The target is the plasmid maintenance system antidote protein from Alphaproteobacteria.

Target sequence: MIWNSSIDDERRNVTGHPGEALADELAARNVSVASLSQATRLTISQLIDIIHGYRPINTDTALRLAGFFGSSARFWLDRQAAYDRTVRRDV

Starting antibody Fv, numbered sequentially along each chain: VH: EVQLVESGGGLVQPGGSLRLSCAASGFTFSNKEIHWVRQAPGKGLEWVASIYAKRGTTSYADSVKGRFTISADTSKNTAYLQMNSLRAEDTAVYYCARAYPWFLFDPSTGDGVSFTYWGQGTLVTVSS VL: DIQMTQSPSSLSASVGDRVTITCRASQSSSLGVAWYQQKPGKAPKLLIYSDDRLQSGVPSRFSGSRSGTDFTLTISSLQPEDFATYYCQQGDSDSVTFGQGTKVEIK

In silico complex, binder last:
């Protein structure tokens, strides 16, 4: 029996990553990645990789996003932690 | 998990009509672009149309303008491709695919449209 | 619209070979290029986005680059699972263009 965990990881990683929530918040506010980068001093490269699910949201990133969106850093960190649990549980 | 499921393909005569559906789940439908991309048997990929339901924004390839209409029902998380005046050259497997909205990635970011998620495809055959 | 001319249309290679596939855009653009792998009967799979960024879960033997209007996909050491057709793609939501494809066959 061969279990192809890489296929499962790809599907779950993309759907659960907090970058999905970031893209949704930007879309709701009609804000570009370039505008967010300028406002938060996060690089365009970092933000693109977060949105595509490649880069996690760490504490510094969460604080900067919270400052921009007027939300708590916990909103972002909780989503990242939930994603991390989902990936570990499936592996 | 993100899923896209196409349906509605089949055999149709030239000049006929067919409506394809792309049922989506696992994401906020209105905040994403849905694209149709087709592939004729033994041929390459050809982009057909896009919709961003939140703004009602649609675009079409020149080869289908005036004949095809893309639409969405956000309450059903479903995009549609209405294909009228079908021709033999419209014979293809039709895929739906998801992209993040273009305005997020203006030219200064260097990130164009890319399709991480695709459906399985549905075959449309236009033949006498 | 920007046309993407992909070369070669096909190639034969052995496991372990370095493979290079090129796309040329008909005009200059700042838009990132994506690369896809497609196996028979399957939907395309995204490998590279934004010219040179590796999609999550894609092996590191895949890489992309840009030089002016020329874009390159490289497979550093071809594996048995890499025999497939590859497509480049550029565009925004108003206009998306694919290269015509490169079939990589086992020698």
């Amino acid at each position: 029996m061969i279990w192809n965990s890489s296929i499962d990881d790809e599907r779950r990683n993309v759907t659960g990553h907090p970058g999905e929530a970031l893209a949704d918040e930007l879309a709701a506010r009609n804000v570009s990645v370039a505008s967010l980068s300028q406002a938060t001093r996060l690089t365009i490269s970092q933000l693109i990789d977060i949105i595509h699910g490649y880069r996690p949201i760490n504490t510094d990133t969460a604080l900067r996003l919270a400052g921009f969106f007027g939300s708590s850093a916990r909103f972002w960190l909780d989503r990242q932690a939930a994603y991390d649990r989902t990936v570990r549980r499936d592996v | 998990e993100v899923q896209l499921v196409e349906s509605g393909g089949g055999l149709v005569q030239p000049g006929g009509s067919l409506r394809l559906s792309c049922a989506a789940s696992g994401f906020t439908f209105s905040n994403k672009e849905i694209h149709w991309v087709r592939q004729a048997p033994g041929k390459g990929l050809e982009w057909v149309a896009s919709i961003y339901a939140k703004r009602g924004t649609t675009s079409y390839a020149d080869s289908v303008k005036g004949r095809f209409t893309i639409s969405a029902d956000t309450s059903k998380n479903t995009a549609y491709l209405q294909m009228n005046s079908l021709r033999a050259e419209d014979t293809a497997v039709y895929y739906c695919a998801r992209a993040y909205p273009w305005f997020l990635f203006d030219p200064s970011t260097g990130d164009g449209v890319s399709f991480t998620y695709w459906g399985q495809g549905t075959l449309v055959t236009v033949s006498s | 619209d920007i046309q993407m001319t992909q070369s070669p249309s096909s190639l034969s290679a052995s496991v372990g070979d370095r493979v290079t596939i090129t796309c040329r855009a008909s005009q200059s653009s700042s838009l990132g290029v994506a690369w896809y792998q497609q196996k028979p009967g399957k939907a395309p799979k995204l490998l590279i986005y934004s010219d040179d960024r590796l999609q999550s879960g894609v092996p590191s033997r895949f890489s992309g680059s840009r030089s002016g209007t020329d874009f390159t996909l490289t497979i550093s050491s071809l594996q048995p699972e890499d025999f497939a057709t590859y497509y480049c793609q550029q565009g925004d939501s108003d206009s998306v263009t694919f290269g015509q494809g490169t079939k990589v066959e086992i020698k």

All structures and binding outcomes described here are computational predictions, and none comes from an experiment.

## Variant 1

Three CDR-H3 mutations, phenylalanine in place of VH Tyr100, tryptophan in place of VH Leu104 and arginine in place of VH Ser114, are predicted to diminish binding sharply. No reliable complex emerges. In the starting design, Tyr100 hydrogen-bonds to target Glu20 and the Ile51 backbone, Leu104 rests on target Ala23 and Leu26, and Ser114 grazes target His52. Tryptophan may be too bulky for the leucine's site, although the mutations cannot be judged separately.

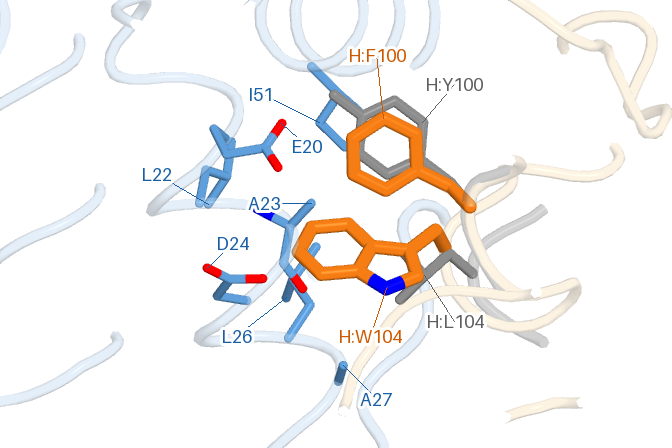
VH Leu104 to tryptophan and Tyr100 to phenylalanine, overlaid on the earlier pose, with old side chains gray, new ones orange and target residues, including Glu20, Ala23 and Leu26, blue. In every panel, a dashed line is a polar contact in that particular model; a bond that most other predictions lack is treated as absent in the text.

## Variant 2

With tyrosine in place of VH Lys32 (CDR-H1), valine in place of VH Tyr100 and asparagine in place of VL Asp52 (CDR-L2), predicted affinity decreases greatly. The binding mode is again uncertain. Tyrosine cannot reproduce the lysine's salt bridges to target Glu20 and Asp24, and valine may be too short to cover target Ala23 and Ile51. Asp52 has no stable contact to lose.

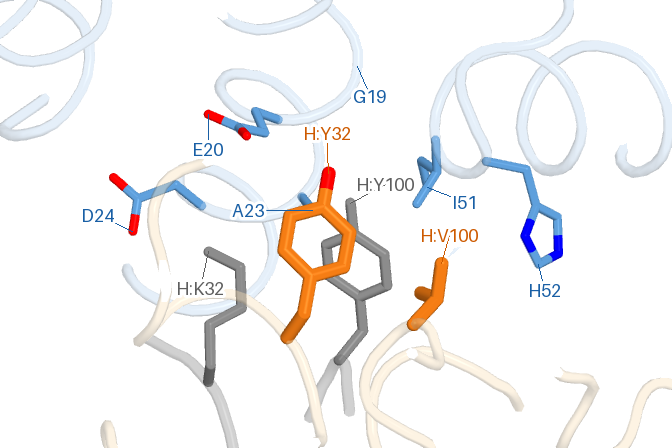
VH Tyr100 to valine and Lys32 to tyrosine, near target Glu20, Asp24 and Ile51.

## Variant 3

This variant has tyrosine in place of VH Asn31 (CDR-H1), threonine in place of VH Leu104 and arginine in place of VL Tyr49 (framework), and is predicted to bind far more weakly. Its placement cannot be trusted, so only the old contacts offer clues. Asn31 hydrogen-bonds to target Asp24, while Tyr49 covers target Ile48 and His52 and hydrogen-bonds to Asp49. Threonine also offers less nonpolar surface than Leu104. The starting design remains the best so far.

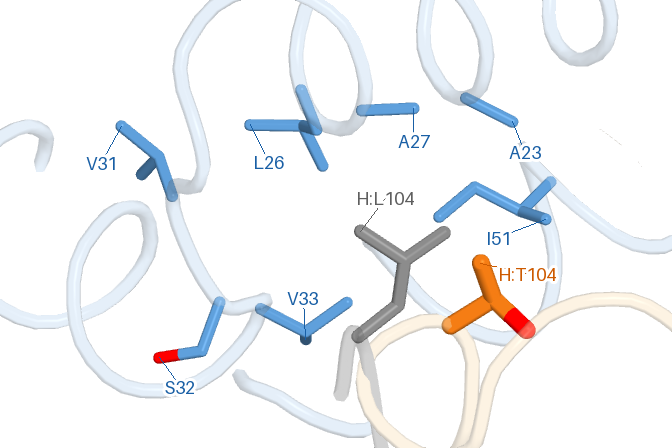
VH Leu104 to threonine, overlaid on the earlier pose, near target Ala23, Leu26 and Val33.

## Variant 4

Threonine in place of VH Asp111 (CDR-H3), aspartate in place of VH Ser114 and glycine in place of VL Arg53 (CDR-L2) are together predicted to boost binding. Thr111 stays against target Ile48, and the hydrogen bond to target His52 passes from VH position 111 to Asp114. Gly53 gives up the arginine's bonds to target Ser45 and Asp49, but VL Leu54 and Ser56 gain contacts with target Tyr54 and Gly53. Removing a charge beside nonpolar Ile48 may help. All three mutations are carried forward.

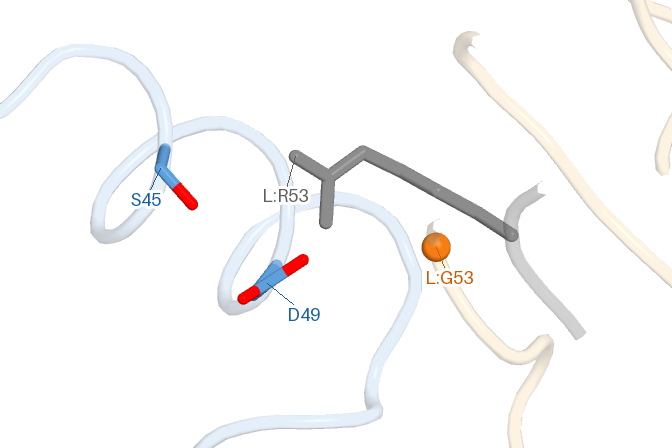
VL Arg53 to glycine, beside target Ser45 and Asp49.

## Variant 5

Predicted affinity increases with arginine in place of VH Lys32 and phenylalanine in place of VH Tyr100. Arg32 preserves both salt bridges, adds a hydrogen bond to the target's Glu20 backbone and touches its Ala23. Phe100 loses the tyrosine's hydrogen bonds but extends its packing to target Leu26 and Val33. The hydroxyl thus seems dispensable here, suggesting that phenylalanine alone does not explain variant 1. Both mutations are kept.

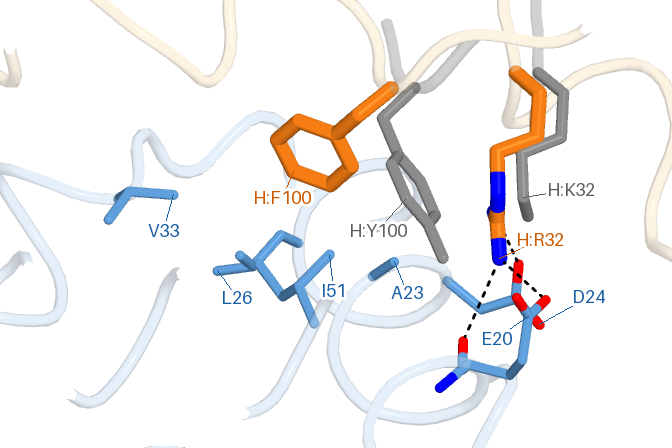
VH Tyr100 to phenylalanine and Lys32 to arginine, among target Glu20, Asp24, Leu26 and Ile51.

## Variant 6

Given aspartate in place of VH Thr111, threonine in place of VL Tyr49 and isoleucine in place of VL Leu54 (CDR-L2), the modelled interaction gets much weaker. Thr49 retains none of the tyrosine's contacts, and Ile54 only brushes target Tyr54. The binder shifts, and Asp111 regains its hydrogen bond to target His52 as VH Asp114 loses its own. Both the missing ring and the restored charge are plausible causes.

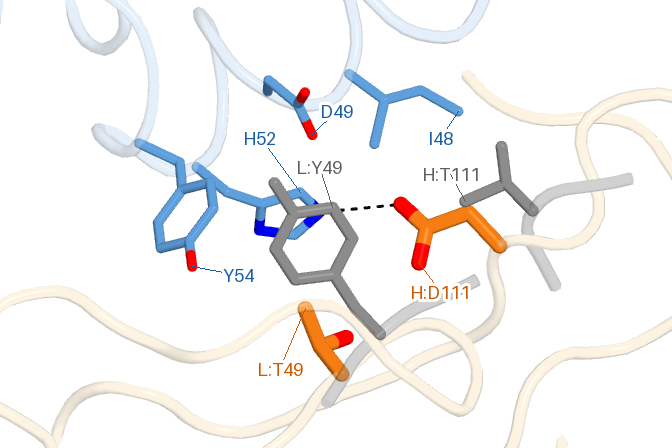
VL Tyr49 to threonine and VH Thr111 to aspartate, near target Ile48, Asp49 and His52.

## Variant 7

Leucine in place of VH Asn31, leucine in place of VH Phe103 (CDR-H3) and arginine in place of VL Gly53 give a variant predicted to bind more tightly. Leu31 trades a hydrogen bond for packing along target Asp24, Ala27 and Ala28, a helical surface whose alanines should suit a nonpolar partner. VH Thr28 now hydrogen-bonds to Asp24. Leu103 meets target Asn30 more closely than the phenylalanine does, and the restored Arg53 pairs with target Asp49 despite the nearby positive charge of target Arg55. This becomes the best design so far.

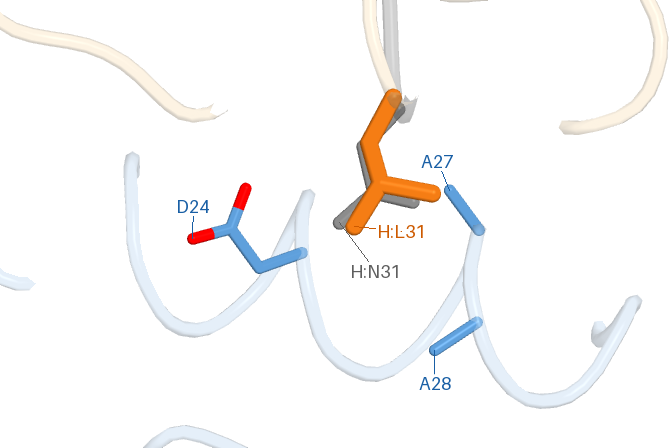
VH Asn31 to leucine, beside target Asp24, Ala27 and Ala28.

## Variant 8

Predicted binding is essentially unchanged by glycine in place of VH Arg55 (CDR-H2), leucine in place of VH Phe105 (CDR-H3) and tyrosine in place of VL Arg53. Gly55 forfeits a hydrogen bond to target Asn30, and Leu105 loosens the contact with target Val33. Tyr53 exchanges the salt bridge for packing on target Ser45 and Asp49 and removes the like-charge pairing. Gains and losses may cancel, and the mutations are not kept.

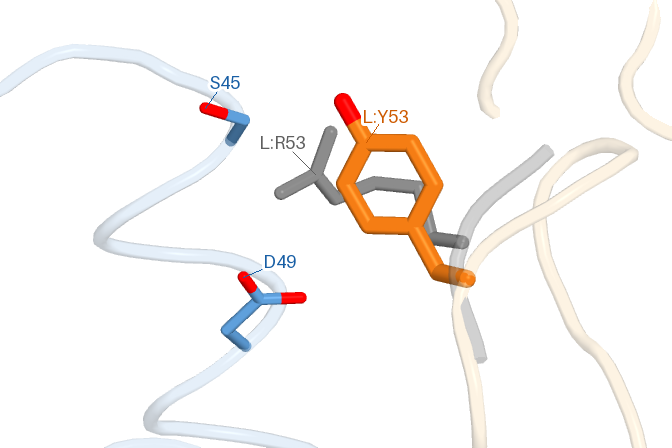
VL Arg53 to tyrosine, beside target Ser45 and Asp49.

## Variant 9

Arginine in place of VH Trp102 (CDR-H3) and threonine in place of VH Asp114 leave predicted affinity about level. Neither residue at position 102 engages the target consistently. Thr114 still touches target His52 without the aspartate's hydrogen bond, and a new one from VL Gln55 to that histidine may compensate. Variant 7 remains the best design so far.

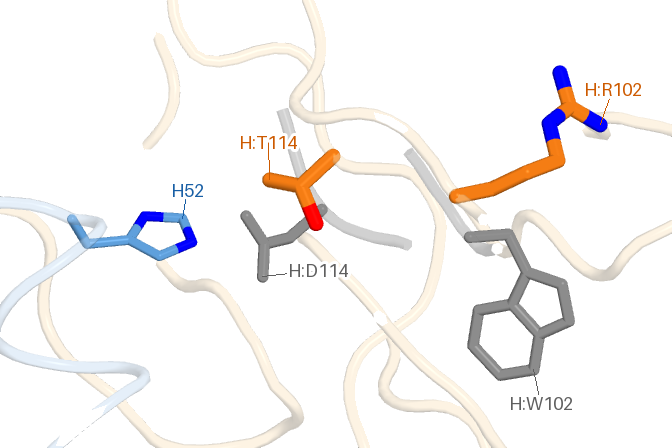
VH Asp114 to threonine and Trp102 to arginine, shown with target His52.

## Variant 10

With threonine in place of VH Asp106 (CDR-H3), threonine in place of VL Ser50 (CDR-L2) and glutamate in place of VL Arg53, predicted binding is greatly reduced. The binder moves, and none of the new residues holds a contact. Asp106 and Ser50 have only marginal ones to lose, with target Ala34 and Ile48 respectively. Since variants with glycine or tyrosine at VL position 53 are tolerated, repulsion between glutamate and target Asp49 is a likelier explanation than the lost salt bridge alone.

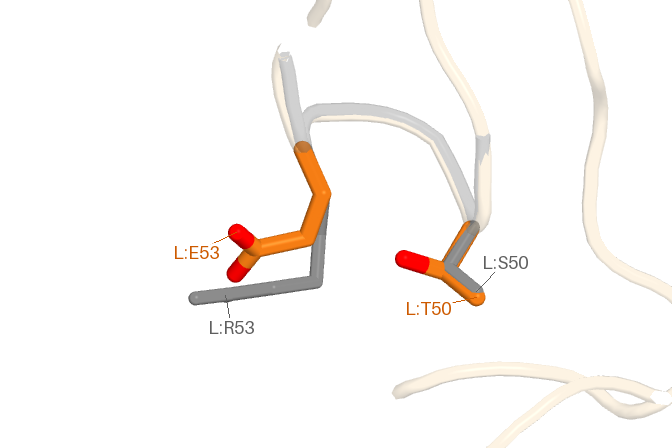
VL Arg53 to glutamate and Ser50 to threonine, with the earlier binder overlaid on the new pose and no target residue near enough to show.

## Variant 11

The modelled interaction gets stronger with arginine in place of VH Trp102, tyrosine in place of VH Thr111 and threonine in place of VH Asp114. Where Thr111 touches only target Ile48, Tyr111 spans Ile48 and His52 and hydrogen-bonds to the histidine. The other two mutations behave as in variant 9, where they bring no predicted gain, so the improvement can be traced to the tyrosine. Its ring and hydroxyl appear to match this partly nonpolar, partly polar patch. All three are carried forward.

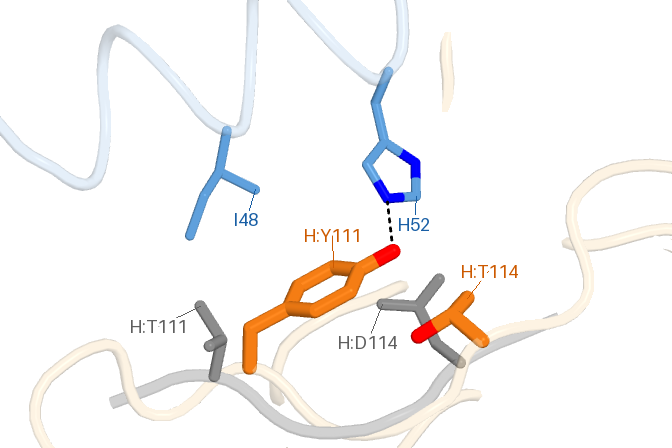
VH Thr111 to tyrosine and Asp114 to threonine, beside target Ile48 and His52.

## Variant 12

Leucine in place of VH Phe105, aspartate in place of VH Gly110 (CDR-H3) and tyrosine in place of VL Asp92 (CDR-L3) are predicted to diminish binding. Leu105 loses the phenylalanine's packing on target Val33 and Ile48, while the other positions make no lasting contact before or after. That loss may contribute, but the same leucine is tolerated in variant 8, so context or an effect of Asp110 on loop shape may also matter.

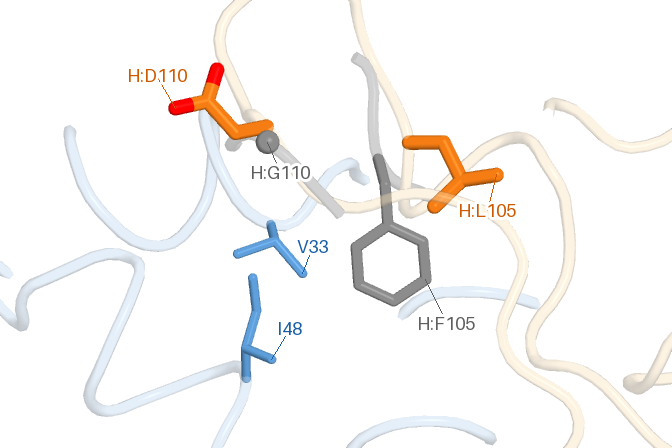
VH Phe105 to leucine and Gly110 to aspartate, shown with target Val33 and Ile48.

## Variant 13

Predicted affinity decreases steeply with lysine in place of VH Leu31 and isoleucine in place of VH Asp106. No dependable bound structure is obtained. Although target Asp24 is close, a charged lysine may be a poor substitute for leucine over target Ala27 and Ala28. Asp106 hardly meets the target, so contacts say little about its share.

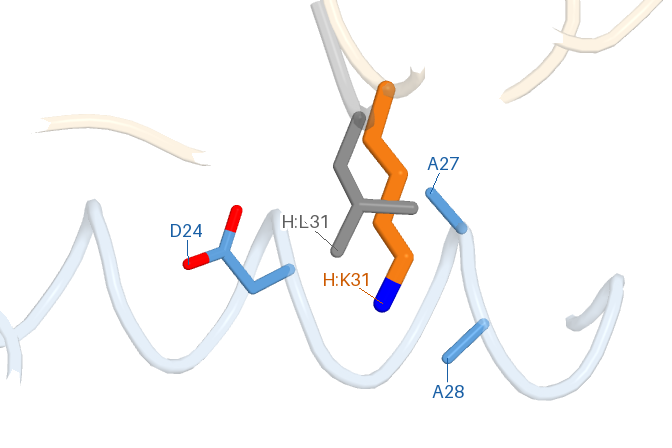
VH Leu31 to lysine, near target Asp24, Ala27 and Ala28.

## Variant 14

A variant with asparagine in place of VH Leu31, aspartate in place of VH Ser108 (CDR-H3) and aspartate in place of VH Tyr111 is predicted to bind much more weakly. Asn31 recovers its hydrogen bond to target Asp24 but no longer reaches Ala28. Asp111 bonds to target His52 without the tyrosine's packing, and Asp108 loses the serine's faint contacts with target Ala34 and Ile44. The binder shifts, and the hydrogen bonds apparently cannot make up for the lost packing.

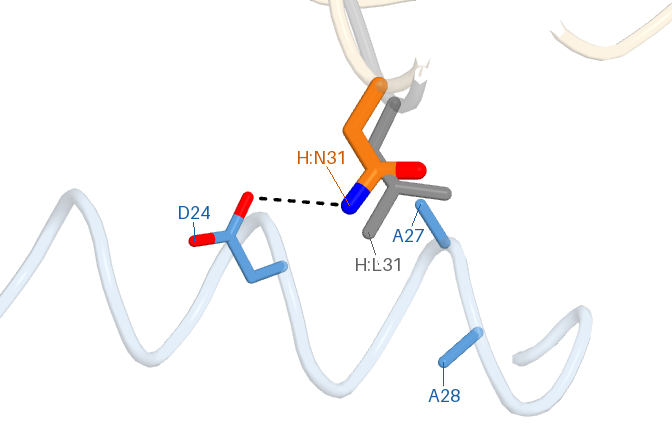
VH Leu31 to asparagine, beside target Asp24, Ala27 and Ala28.

## Variant 15

With tryptophan in place of VH Lys54 (CDR-H2), leucine in place of VH Asp106 and asparagine in place of VL Tyr49, predicted binding is strongly reduced. Trp54 only skims target Ala27, whereas the lysine lies against Ala28. Leu106 gains packing on target Val33 and Ile48. Asn49, however, leaves target Ile48, Asp49 and His52 for a hydrogen bond to Tyr54, and VH Tyr111 and VL Gln55 both lose their bonds to His52. The Tyr49 ring may help organize this whole cluster.

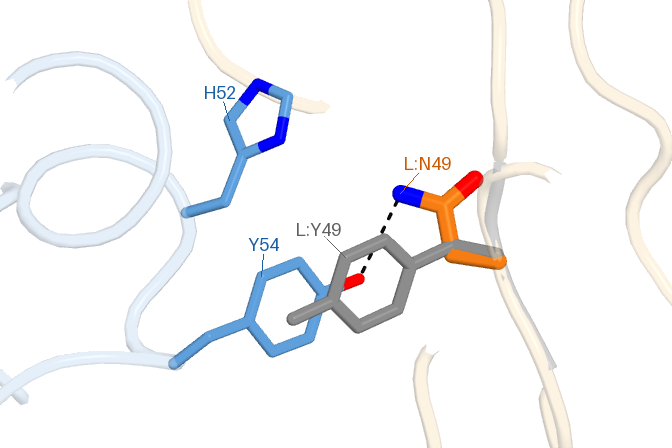
VL Tyr49 to asparagine, with the earlier binder overlaid on the new pose, near target His52 and Tyr54.

## Final design and target preferences

The best design overall is variant 11, which has a confidently modelled interface and is predicted to bind far more tightly than the starting Fv.

Final sequence: VH: EVQLVESGGGLVQPGGSLRLSCAASGFTFSLREIHWVRQAPGKGLEWVASIYAKRGTTSYADSVKGRFTISADTSKNTAYLQMNSLRAEDTAVYYCARAFPRLLFDPSTGYGVTFTYWGQGTLVTVSS VL: DIQMTQSPSSLSASVGDRVTITCRASQSSSLGVAWYQQKPGKAPKLLIYSDDRLQSGVPSRFSGSRSGTDFTLTISSLQPEDFATYYCQQGDSDSVTFGQGTKVEIK

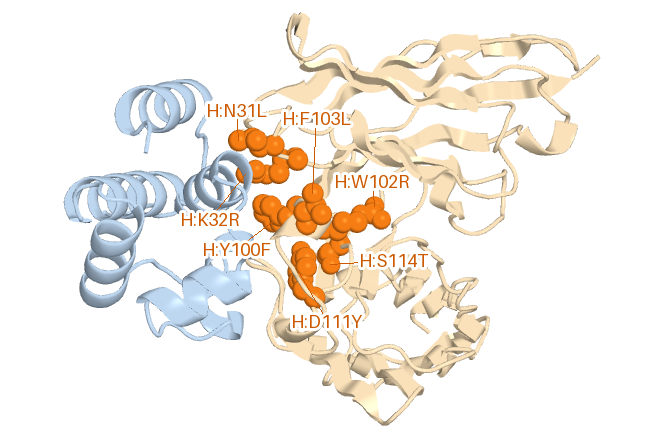
The final complex, with the target pale blue, the binder pale orange and side chains that differ from the start as orange spheres.

The predictions favor positive charge opposite target Glu20 and Asp24, supplied by VH Arg32 and Arg98. Next to this they favor nonpolar side chains: VH Leu31 over target Ala27 and Ala28, and VH Phe100, Leu104 and Phe105 across target Ala23, Leu26, Val33, Ile48 and Ile51. VH Leu104 also forms a backbone hydrogen bond with target Val33. Target Ile48 and His52 are best served by tyrosines that both pack and hydrogen-bond, at VH position 111, the one isolated gain, and VL position 49. Arginine at VL position 53 complements target Asp49 but appears replaceable.

The predictions disfavor acidic residues at VL position 53 and VH position 111, and tyrosine, lysine or a return to asparagine at VH position 31. Every variant that replaces VL Tyr49, VH Leu104 or VH Asp106 is predicted to bind far more weakly, though contacts do not explain this for Asp106. Because these mutations always come with others, each warning is an inference.